A histidine in a short loop between two helices is the landmark of this site, with both antibody chains meeting around it. The target is a LysR family helix-turn-helix transcriptional regulator from Staphylococcus, possibly just one domain of it, and the binder is an antibody Fv. All structures and binding effects described here are computed predictions rather than measurements.

Target sequence: MKIIQLEYFLAIVKYNSFTKAAQFLHISQPSLTATIKKMEADLGYDLFTRSTKDIKITEKGIQFYRYASELVSTISIHDGKNV

Starting antibody: VH: EVQLVQSGPELKKPGASVKVSCKASGYTFTDYAINWVRQAPGQGLEWMGWINTETGEPTYADDFKGRFVFSLDTSVSTAYLQISSLKAEDTAVYYCERDSDESNWGQGTLVTVSS VL: DIQVTQSPSSLSASVGDRVTITCITSTDVDDNLNWYQQKPGKVPKLLISGADDLHPGVPSRFSGSGSGTDFTLTISSLQPEDVATYYCLQSYRGTWTFGQGTKVEIK

Predicted complex (target, then binder):
Amino acid sequence: MKIIQLEYFLAIVKYNSFTKAAQFLHISQPSLTATIKKMEADLGYDLFTRSTKDIKITEKGIQFYRYASELVSTISIHDGKNV
Amino acid sequence: EVQLVQSGPELKKPGASVKVSCKASGYTFTDYAINWVRQAPGQGLEWMGWINTETGEPTYADDFKGRFVFSLDTSVSTAYLQISSLKAEDTAVYYCERDSDESNWGQGTLVTVSS
Amino acid sequence: DIQVTQSPSSLSASVGDRVTITCITSTDVDDNLNWYQQKPGKVPKLLISGADDLHPGVPSRFSGSGSGTDFTLTISSLQPEDVATYYCLQSYRGTWTFGQGTKVEIK
Repeated sequence: MKIIQLEYFLAIVKYNSFTKAAQFLHISQPSLTATIKKMEADLGYDLFTRSTKDIKITEKGIQFYRYASELVSTISIHDGKNV
Repeated sequence: EVQLVQSGPELKKPGASVKVSCKASGYTFTDYAINWVRQAPGQGLEWMGWINTETGEPTYADDFKGRFVFSLDTSVSTAYLQISSLKAEDTAVYYCERDSDESNWGQGTLVTVSS
Repeated sequence: DIQVTQSPSSLSASVGDRVTITCITSTDVDDNLNWYQQKPGKVPKLLISGADDLHPGVPSRFSGSGSGTDFTLTISSLQPEDVATYYCLQSYRGTWTFGQGTKVEIK
């Protein structure tokens, strides 16, 4: 699990959209989708539903969001100290 | 069905301007970025840049900062590429591409610049 | 802008041969590299995204690998319909860059 994968996930949550997150992140939409698929495979569960026209965060995705938010926040503090 | 339909071929003289249109249908236009890609005759693909369709903010590759302008008219779901002060080396096919999991491409617009 | 070097510029192989195309980026792009196929007179088609994620409907003989700066597209058994030009695209933050292309032909 790389920090960049967590950043991608958090952007999707922030914008509630893969495509808007891709626009914000300035990465290709297919690459963003591929990254999330890899994360879900590694975790063994879906972070988002894909069975409807609208994408929604799953219950496990909400739990993962809390973890990801704390981890990224903690890393940002330590990165500032390591400069 | 997602479609990107581009304007027809253009024949221009050096120094003129051209505006290529890319009309999108079958989806919510502001949800997806639009890329512009150039292909000169017999040459490879060149990424020119893209435009954020929600904000209208363009980003240009280094070689396309200047005479190339991306714009939108969201009321008609259309992206535009304008090229000013046309040069012979601008002769190419210009593609629009919707940045999506499907990677949808317009059919291309041939712009020919000759005396 | 990130530089992308694609090799070879062209190749000729027999039906059934294993074909390998490489892309090297000037900067670490993580897994943000896509592969496209363009047949003569056609628009490009996405084959692989995120370095190794095969696009739906693309034959399984196509595969991608790599991360960071070194990336490979492999055709495990070249078929006549694979005659095309192949491009990589680095799609990492900021501006994107296509490789120069690799023309694949049948002997």

Antibody residues carry the prefix H: for the heavy chain or L: for the light chain, numbered sequentially along each. Residues without a prefix belong to the target, so the landmark histidine is H26. Each mutant is built on and compared with the baseline, the best design so far.

## Mutant 1: leucine at H:32

The change is Y to L at position H:32, in CDR-H1, where the tyrosine packs against T19. It is predicted to weaken binding. Leucine still touches T19, so perhaps its branched shape fits less well than a flat ring.

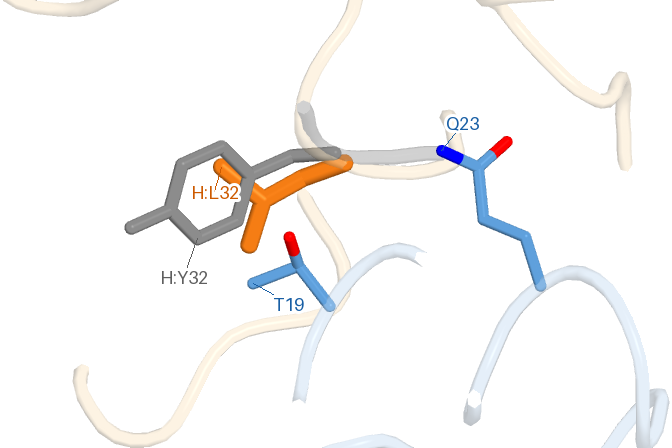
Y to L at H:32 is shown near T19 and Q23, with the old side chain gray, the new one orange and target residues blue. In every panel, a dashed line is a polar contact in that particular model; the text follows the consensus of the predictions, so the two can differ.

## Mutant 2: leucine at L:32

In CDR-L1, L:N32 hydrogen-bonds to Y8. With N to L at position L:32, the design ranks about level with the baseline, which stays. Leucine loses the hydrogen bond but packs against Y8 and S31, apparently an even trade.

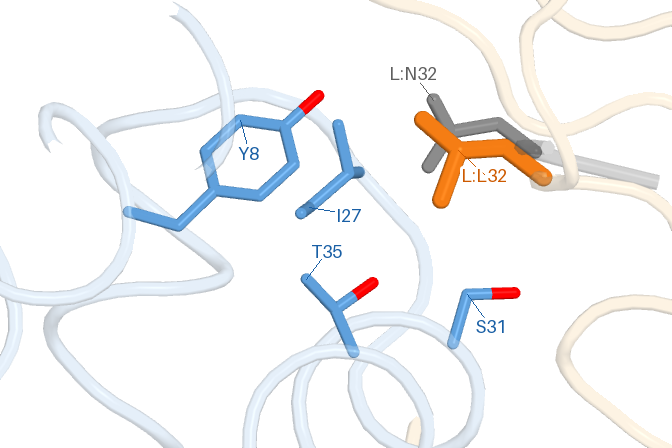
N to L at L:32 is shown with Y8, I27, S31 and T35.

## Mutant 3: tryptophan at H:32

Next, Y to W at position H:32 enlarges the ring that rests on T19. This mutant is inferior by the score. Tryptophan keeps that contact, but L:S91 stops packing against S28, suggesting that the extra bulk unsettles the fit elsewhere.

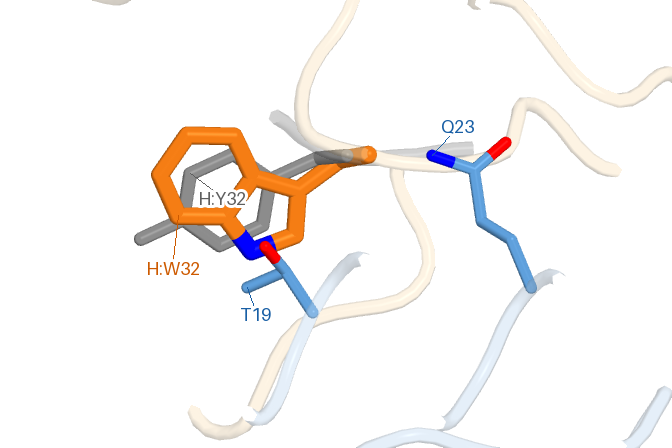
Y to W at H:32 is shown beside T19 and Q23.

## Mutant 4: lysine at H:32

Y to K at position H:32 replaces the same ring with a flexible, positively charged chain. The mutant comes out behind in the prediction. Lysine leaves T19 to hydrogen-bond with Q29, while the bonds from H:D31 to Q23 and from H:D101 to Q29 disappear. The new bond seems to come at its neighbors' expense, and tyrosine stays.

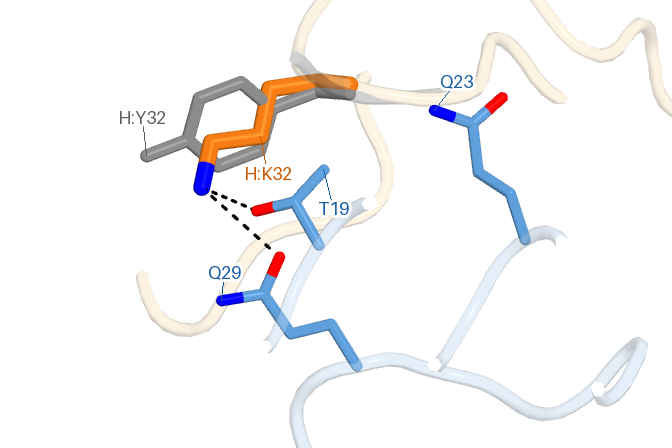
Y to K at H:32 is shown with T19, Q23 and Q29.

## Mutant 5: H:30, H:101 and L:50

Three changes come together: T to N at position H:30, D to Y at position H:101 and G to S at position L:50. H:T30 only grazes Q23, H:D101 in CDR-H3 hydrogen-bonds to Q29 and T33, and the backbone of L:G50 bonds to K38.

The mutant ranks far lower. Its placement on the target is too uncertain to read contacts from, and no single change can be blamed.

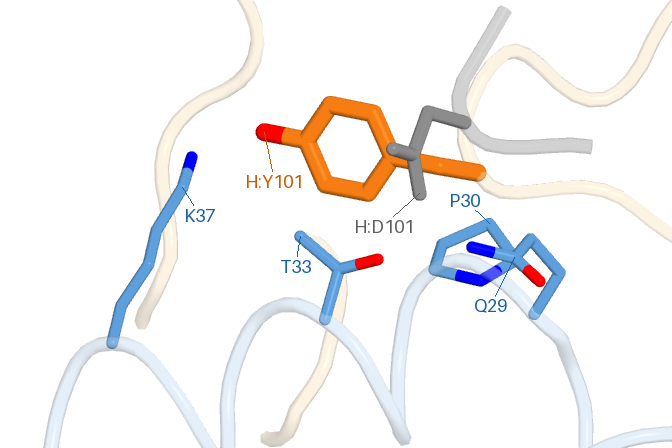
D to Y at H:101 is shown near Q29, P30, T33 and K37, with the mutant laid onto the baseline's pose.

## Mutant 6: alanine at L:91

S to A at position L:91, in CDR-L3, removes the hydroxyl from a serine that packs against S28 and hydrogen-bonds to S28 and S31. Predicted binding is essentially unchanged, and the serine stays. Alanine keeps only the packing, so small size may matter more here than those bonds.

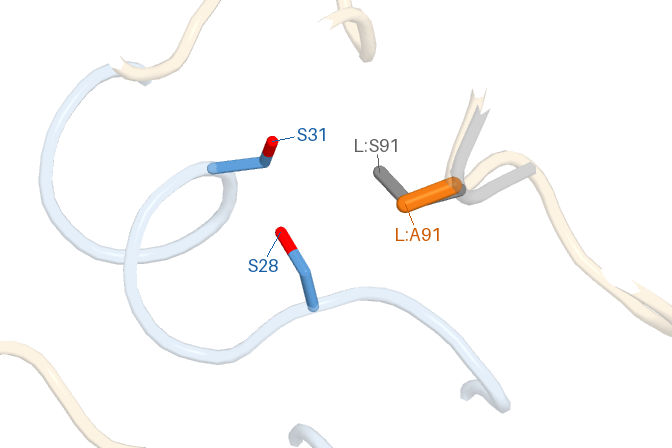
S to A at L:91 is shown with S28 and S31.

## Mutant 7: glutamate at H:99

H:D99, in CDR-H3, lies against S28 and Q29 and hydrogen-bonds to the Q29 backbone. D to E at position H:99 is predicted to diminish binding. Glutamate makes the same contacts, so they do not explain the result, though its extra carbon may be awkward to accommodate.

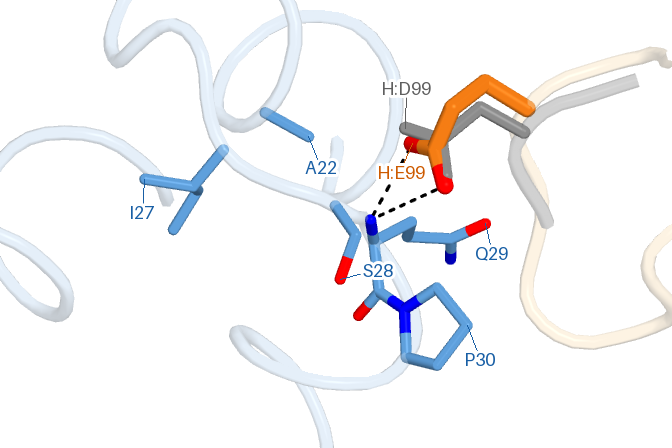
D to E at H:99 is shown among A22, I27, S28, Q29 and P30.

## Mutant 8: H:33, L:50 and L:94

This mutant combines A to F at position H:33, G to E at position L:50 and G to S at position L:94. The alanine packs against Q23, L:G50 bonds to K38 through its backbone, and L:G94 skims H26.

The combination ranks lower, and the antibody shifts on the target. H:F33 packs against Q23 and H26, L:E50 meets T33, A34 and K37, and L:S94 brushes H26 and I27. H:W50 trades Q23 for S28 and L:N32 gains S31, but H:D31 loses its backbone bonds to T19 and Q23. Enlarging three small residues at once may force a poorer seating.

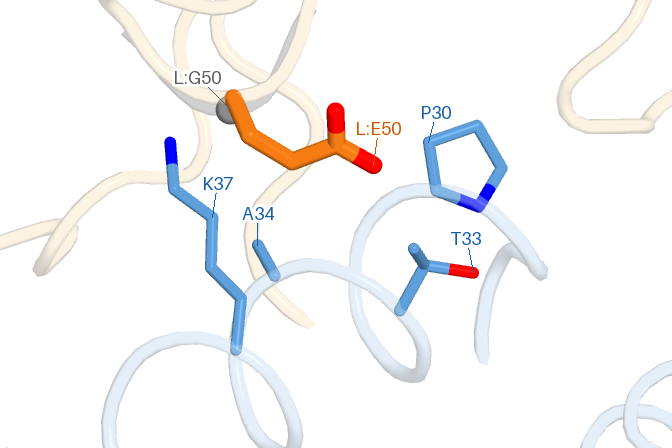
G to E at L:50 is shown with P30, T33, A34 and K37, with the baseline laid onto the new pose.

## Mutant 9: L:30, L:31 and L:34

All the changes fall in CDR-L1: D to N at position L:30, D to E at position L:31 and N to E at position L:34. L:D30 forms a salt bridge with K2 and packs against I4, L:D31 pairs with K38, and L:N34 hydrogen-bonds to S28 and S31.

Together they are predicted to strengthen binding, and this mutant becomes the baseline. The new residues keep those contacts, except the K2 bridge. L:N32 now packs against S31, and backbone-to-backbone hydrogen bonds join L:S91 to S28 and L:G94 to H26. The light chain seems to settle closer to the target loop, although the credit cannot be divided among the changes.

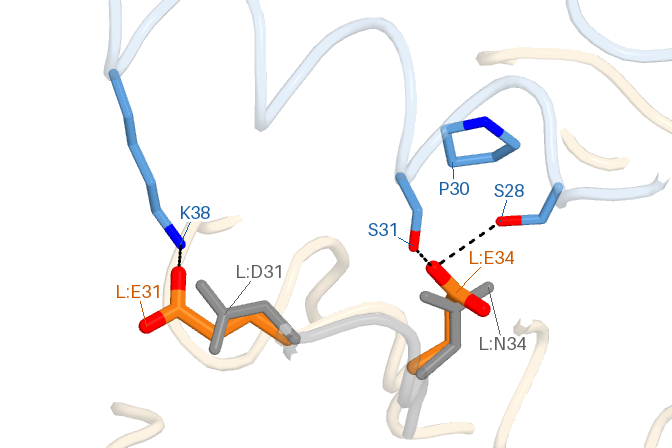
N to E at L:34 and D to E at L:31 are shown with S28, P30, S31 and K38.

## Mutant 10: isoleucine at L:53

D to I at position L:53, in CDR-L2, replaces an aspartate that touches A34 and forms a salt bridge with K37. The mutant is superior by the score and is carried forward. Isoleucine packs against A34 and K38. An exposed salt bridge often contributes little because water competes for both charges, so covering alanine and the hydrocarbon stem of lysine is plausibly worth more.

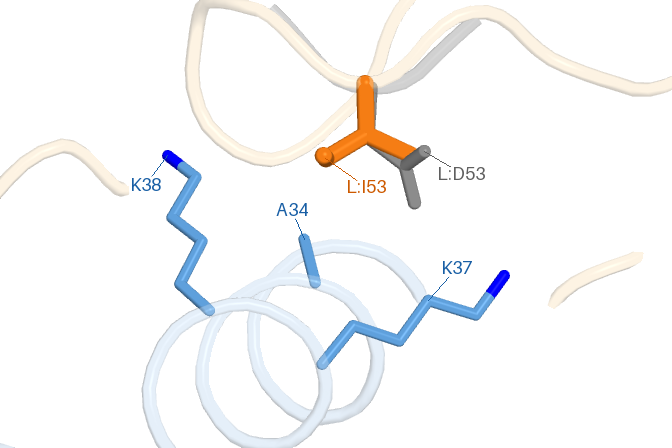
D to I at L:53 is shown with A34, K37 and K38.

## Mutant 11: valine at H:99

With D to V at position H:99, a nonpolar branch replaces the carboxylate that bonds to the Q29 backbone. The design comes out behind in the prediction. Valine has little contact with S28 or Q29, and the bond between L:G94 and H26 is lost too. Its side chain cannot accept a hydrogen bond, which probably accounts for part of the cost.

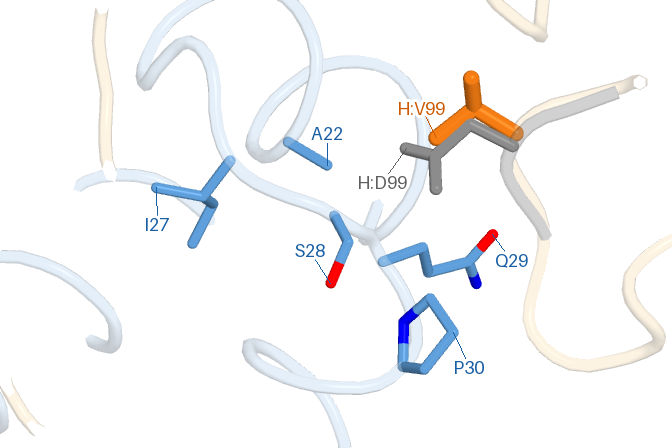
D to V at H:99 is shown among A22, I27, S28, Q29 and P30.

## Mutant 12: aspartate at H:53

In CDR-H2, the backbone of H:T53 hydrogen-bonds to Q23. T to D at position H:53 makes no real difference to the ranking, and the baseline stands. Aspartate bonds to Q23 and adds a salt bridge with K20, while L:G94 loses its bond to H26. The gain and loss may cancel, or the bridge may simply be worth little.

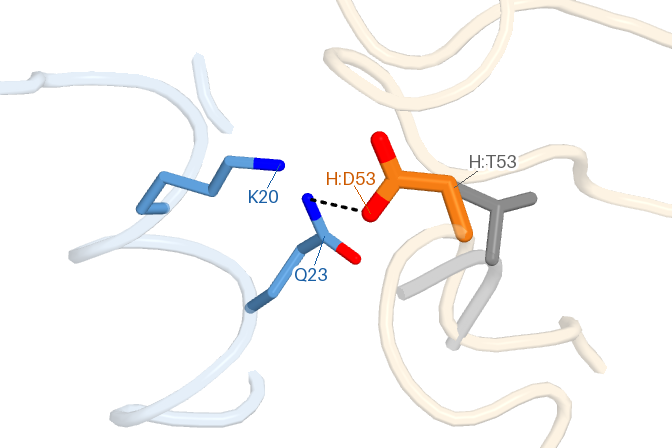
T to D at H:53 is shown with K20 and Q23.

## Mutant 13: H:50, L:91 and L:92

The changes are W to Y at position H:50, S to N at position L:91 and Y to W at position L:92. H:W50 packs against Q23 and H26, and L:S91 bonds to S28 and S31. L:Y92 makes only glancing contact with I4, Y8, H26 and I27.

The set is predicted to weaken binding greatly. H:Y50 packs against and bonds to H26 but gives up Q23, and L:W92 just grazes Y8. L:N91 still bonds to both serines but loses the packing and backbone bond with S28. L:N32 lets go of S31, and L:R93 loses a backbone bond to H26. The fit around the target loop appears to loosen, though no change is isolated.

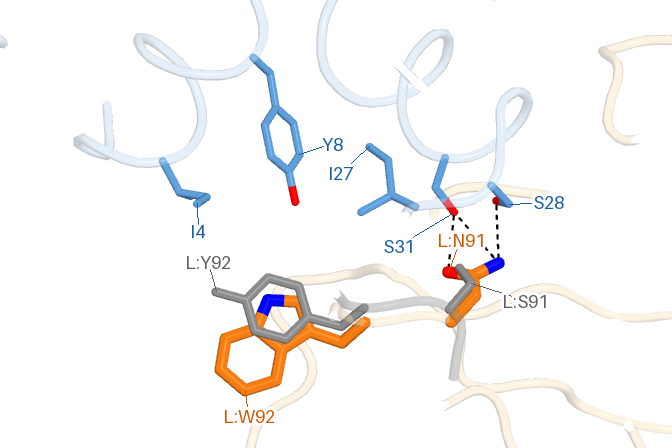
S to N at L:91 and Y to W at L:92 are shown with I4, Y8, I27, S28 and S31.

## Mutant 14: proline at H:99

D to P at position H:99 puts a rigid ring in place of the aspartate that meets S28 and Q29. This mutant is far inferior by the score. Proline scarcely reaches Q29, and the backbone bonds from L:S91 to S28 and from L:G94 to H26 both vanish. Besides removing the carboxylate, it may distort CDR-H3.

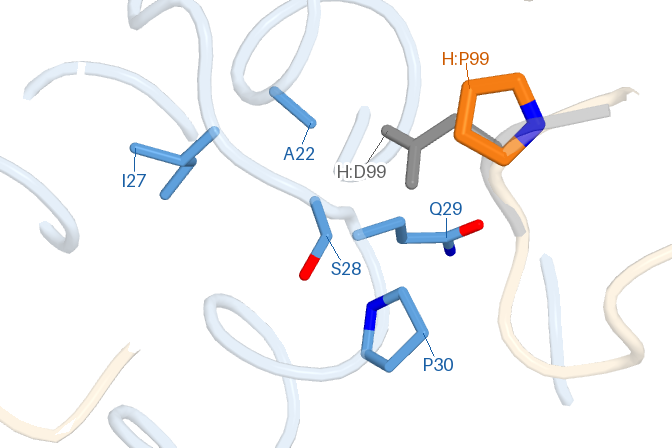
D to P at H:99 is shown among A22, I27, S28, Q29 and P30.

## Mutant 15: isoleucine at H:52

H:N52, in CDR-H2, packs against Q23. N to I at position H:52 is predicted to boost binding, giving a new baseline. Isoleucine also packs against Q23, and H:E54 gains a salt bridge with K20, although the backbone bonds from H:T53 to Q23 and from L:G94 to H26 go. A position that only packs may be better served by a nonpolar side chain, and a small adjustment of the loop could also help.

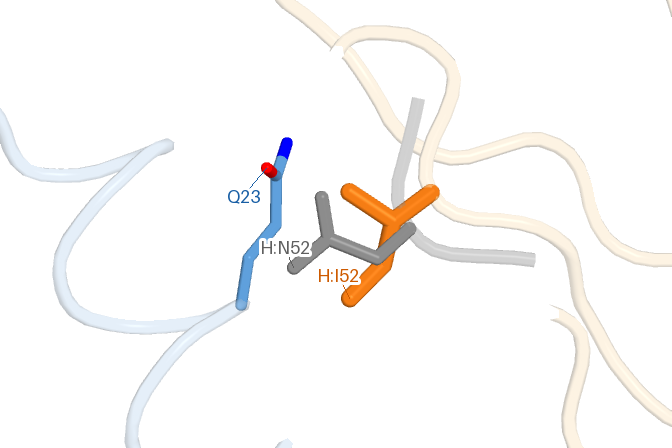
N to I at H:52 is shown against Q23.

## Mutant 16: H:100, H:101 and L:93

Here S to T at position H:100 joins D to F at position H:101 and R to Q at position L:93. H:S100 lightly touches Q29 and P30, H:D101 bonds to Q29 through its backbone and also to T33, and L:R93 shares a backbone bond with H26.

The mutant falls far behind in the prediction. No reliable pose emerges, so the contacts offer no explanation.

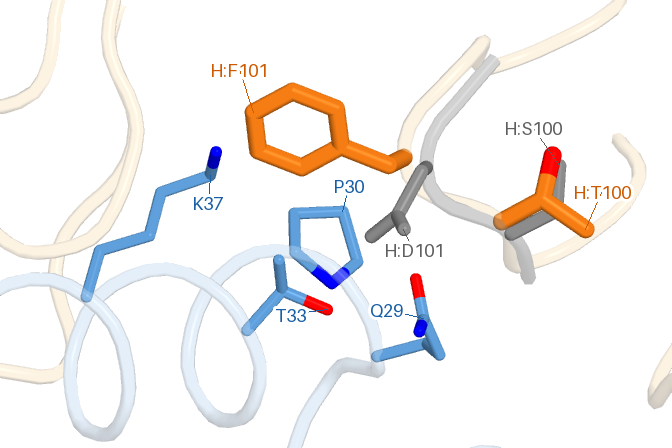
D to F at H:101 and S to T at H:100 are shown with Q29, P30, T33 and K37.

## Mutant 17: H:101, L:49 and L:92

D to Y at position H:101 is combined with S to G at position L:49 and Y to A at position L:92. The aspartate holds Q29 and T33, the framework serine packs against P30, and the tyrosine sits at the fringe near I4, Y8, H26 and I27.

This design ranks much lower, and its pose cannot be trusted. All three mutants with an aromatic ring at H:101 fare this way, which casts suspicion on that change, but each also carries other changes.

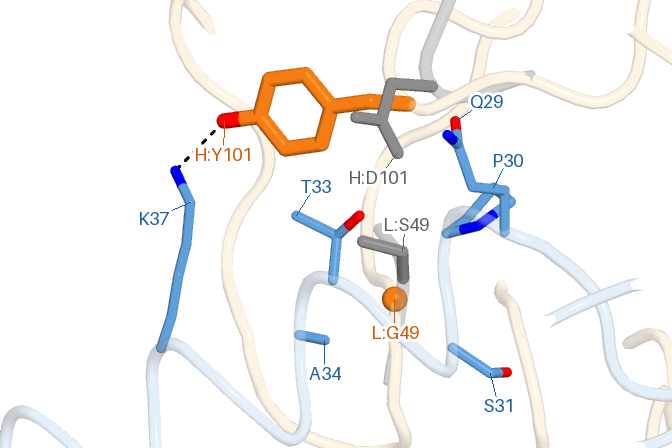
D to Y at H:101 and S to G at L:49 are shown with Q29, P30, S31, T33, A34 and K37.

## The resulting design

Mutant 15 is the best overall. It carries H:I52, L:N30, L:E31, L:E34 and L:I53, ranks far higher than the starting antibody, and has a confidently predicted interface.

Its sequence: VH: EVQLVQSGPELKKPGASVKVSCKASGYTFTDYAINWVRQAPGQGLEWMGWIITETGEPTYADDFKGRFVFSLDTSVSTAYLQISSLKAEDTAVYYCERDSDESNWGQGTLVTVSS VL: DIQVTQSPSSLSASVGDRVTITCITSTDVNENLEWYQQKPGKVPKLLISGADILHPGVPSRFSGSGSGTDFTLTISSLQPEDVATYYCLQSYRGTWTFGQGTKVEIK

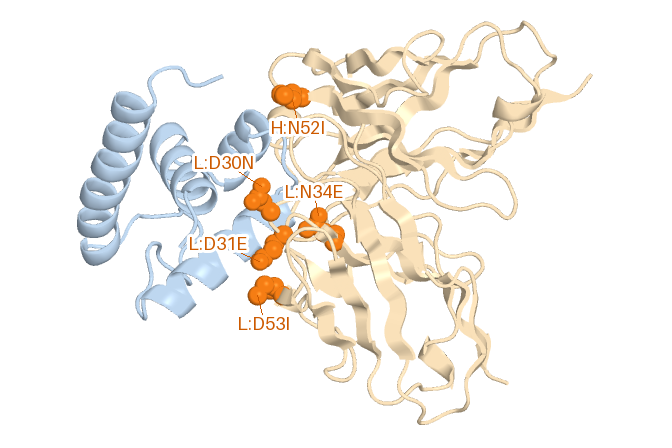
The whole complex is shown with the target pale blue, the antibody pale orange and the side chains that differ from the start as orange spheres.

## What this target wants

The predictions favor a close fit around H26 to S31. H:W50 and L:W96 supply broad aromatic surfaces against H26 and its neighbors, while L:E34 hydrogen-bonds to S28 and S31. A small residue suits L:91, where serine and alanine do about equally well. At H:99, aspartate bonds to the Q29 backbone and outranks glutamate, valine and proline. H:D101 looks worth keeping against Q29 and T33, though it is never changed alone.

On the flanking helices, the predictions favor tyrosine at H:32 against T19, and isoleucine both at H:52 against Q23 and at L:53 against A34 and K38. L:32 accepts asparagine or leucine beside Y8. The acidic H:E54, L:E31 and L:D52 meet K20 and K38, but adding a salt bridge does not guarantee a better rank.

The predictions argue against replacing H:Y32 or H:D99, above all with proline at H:99. More tentatively, they argue against aromatic rings at H:101 and against enlarging several small interface residues at once.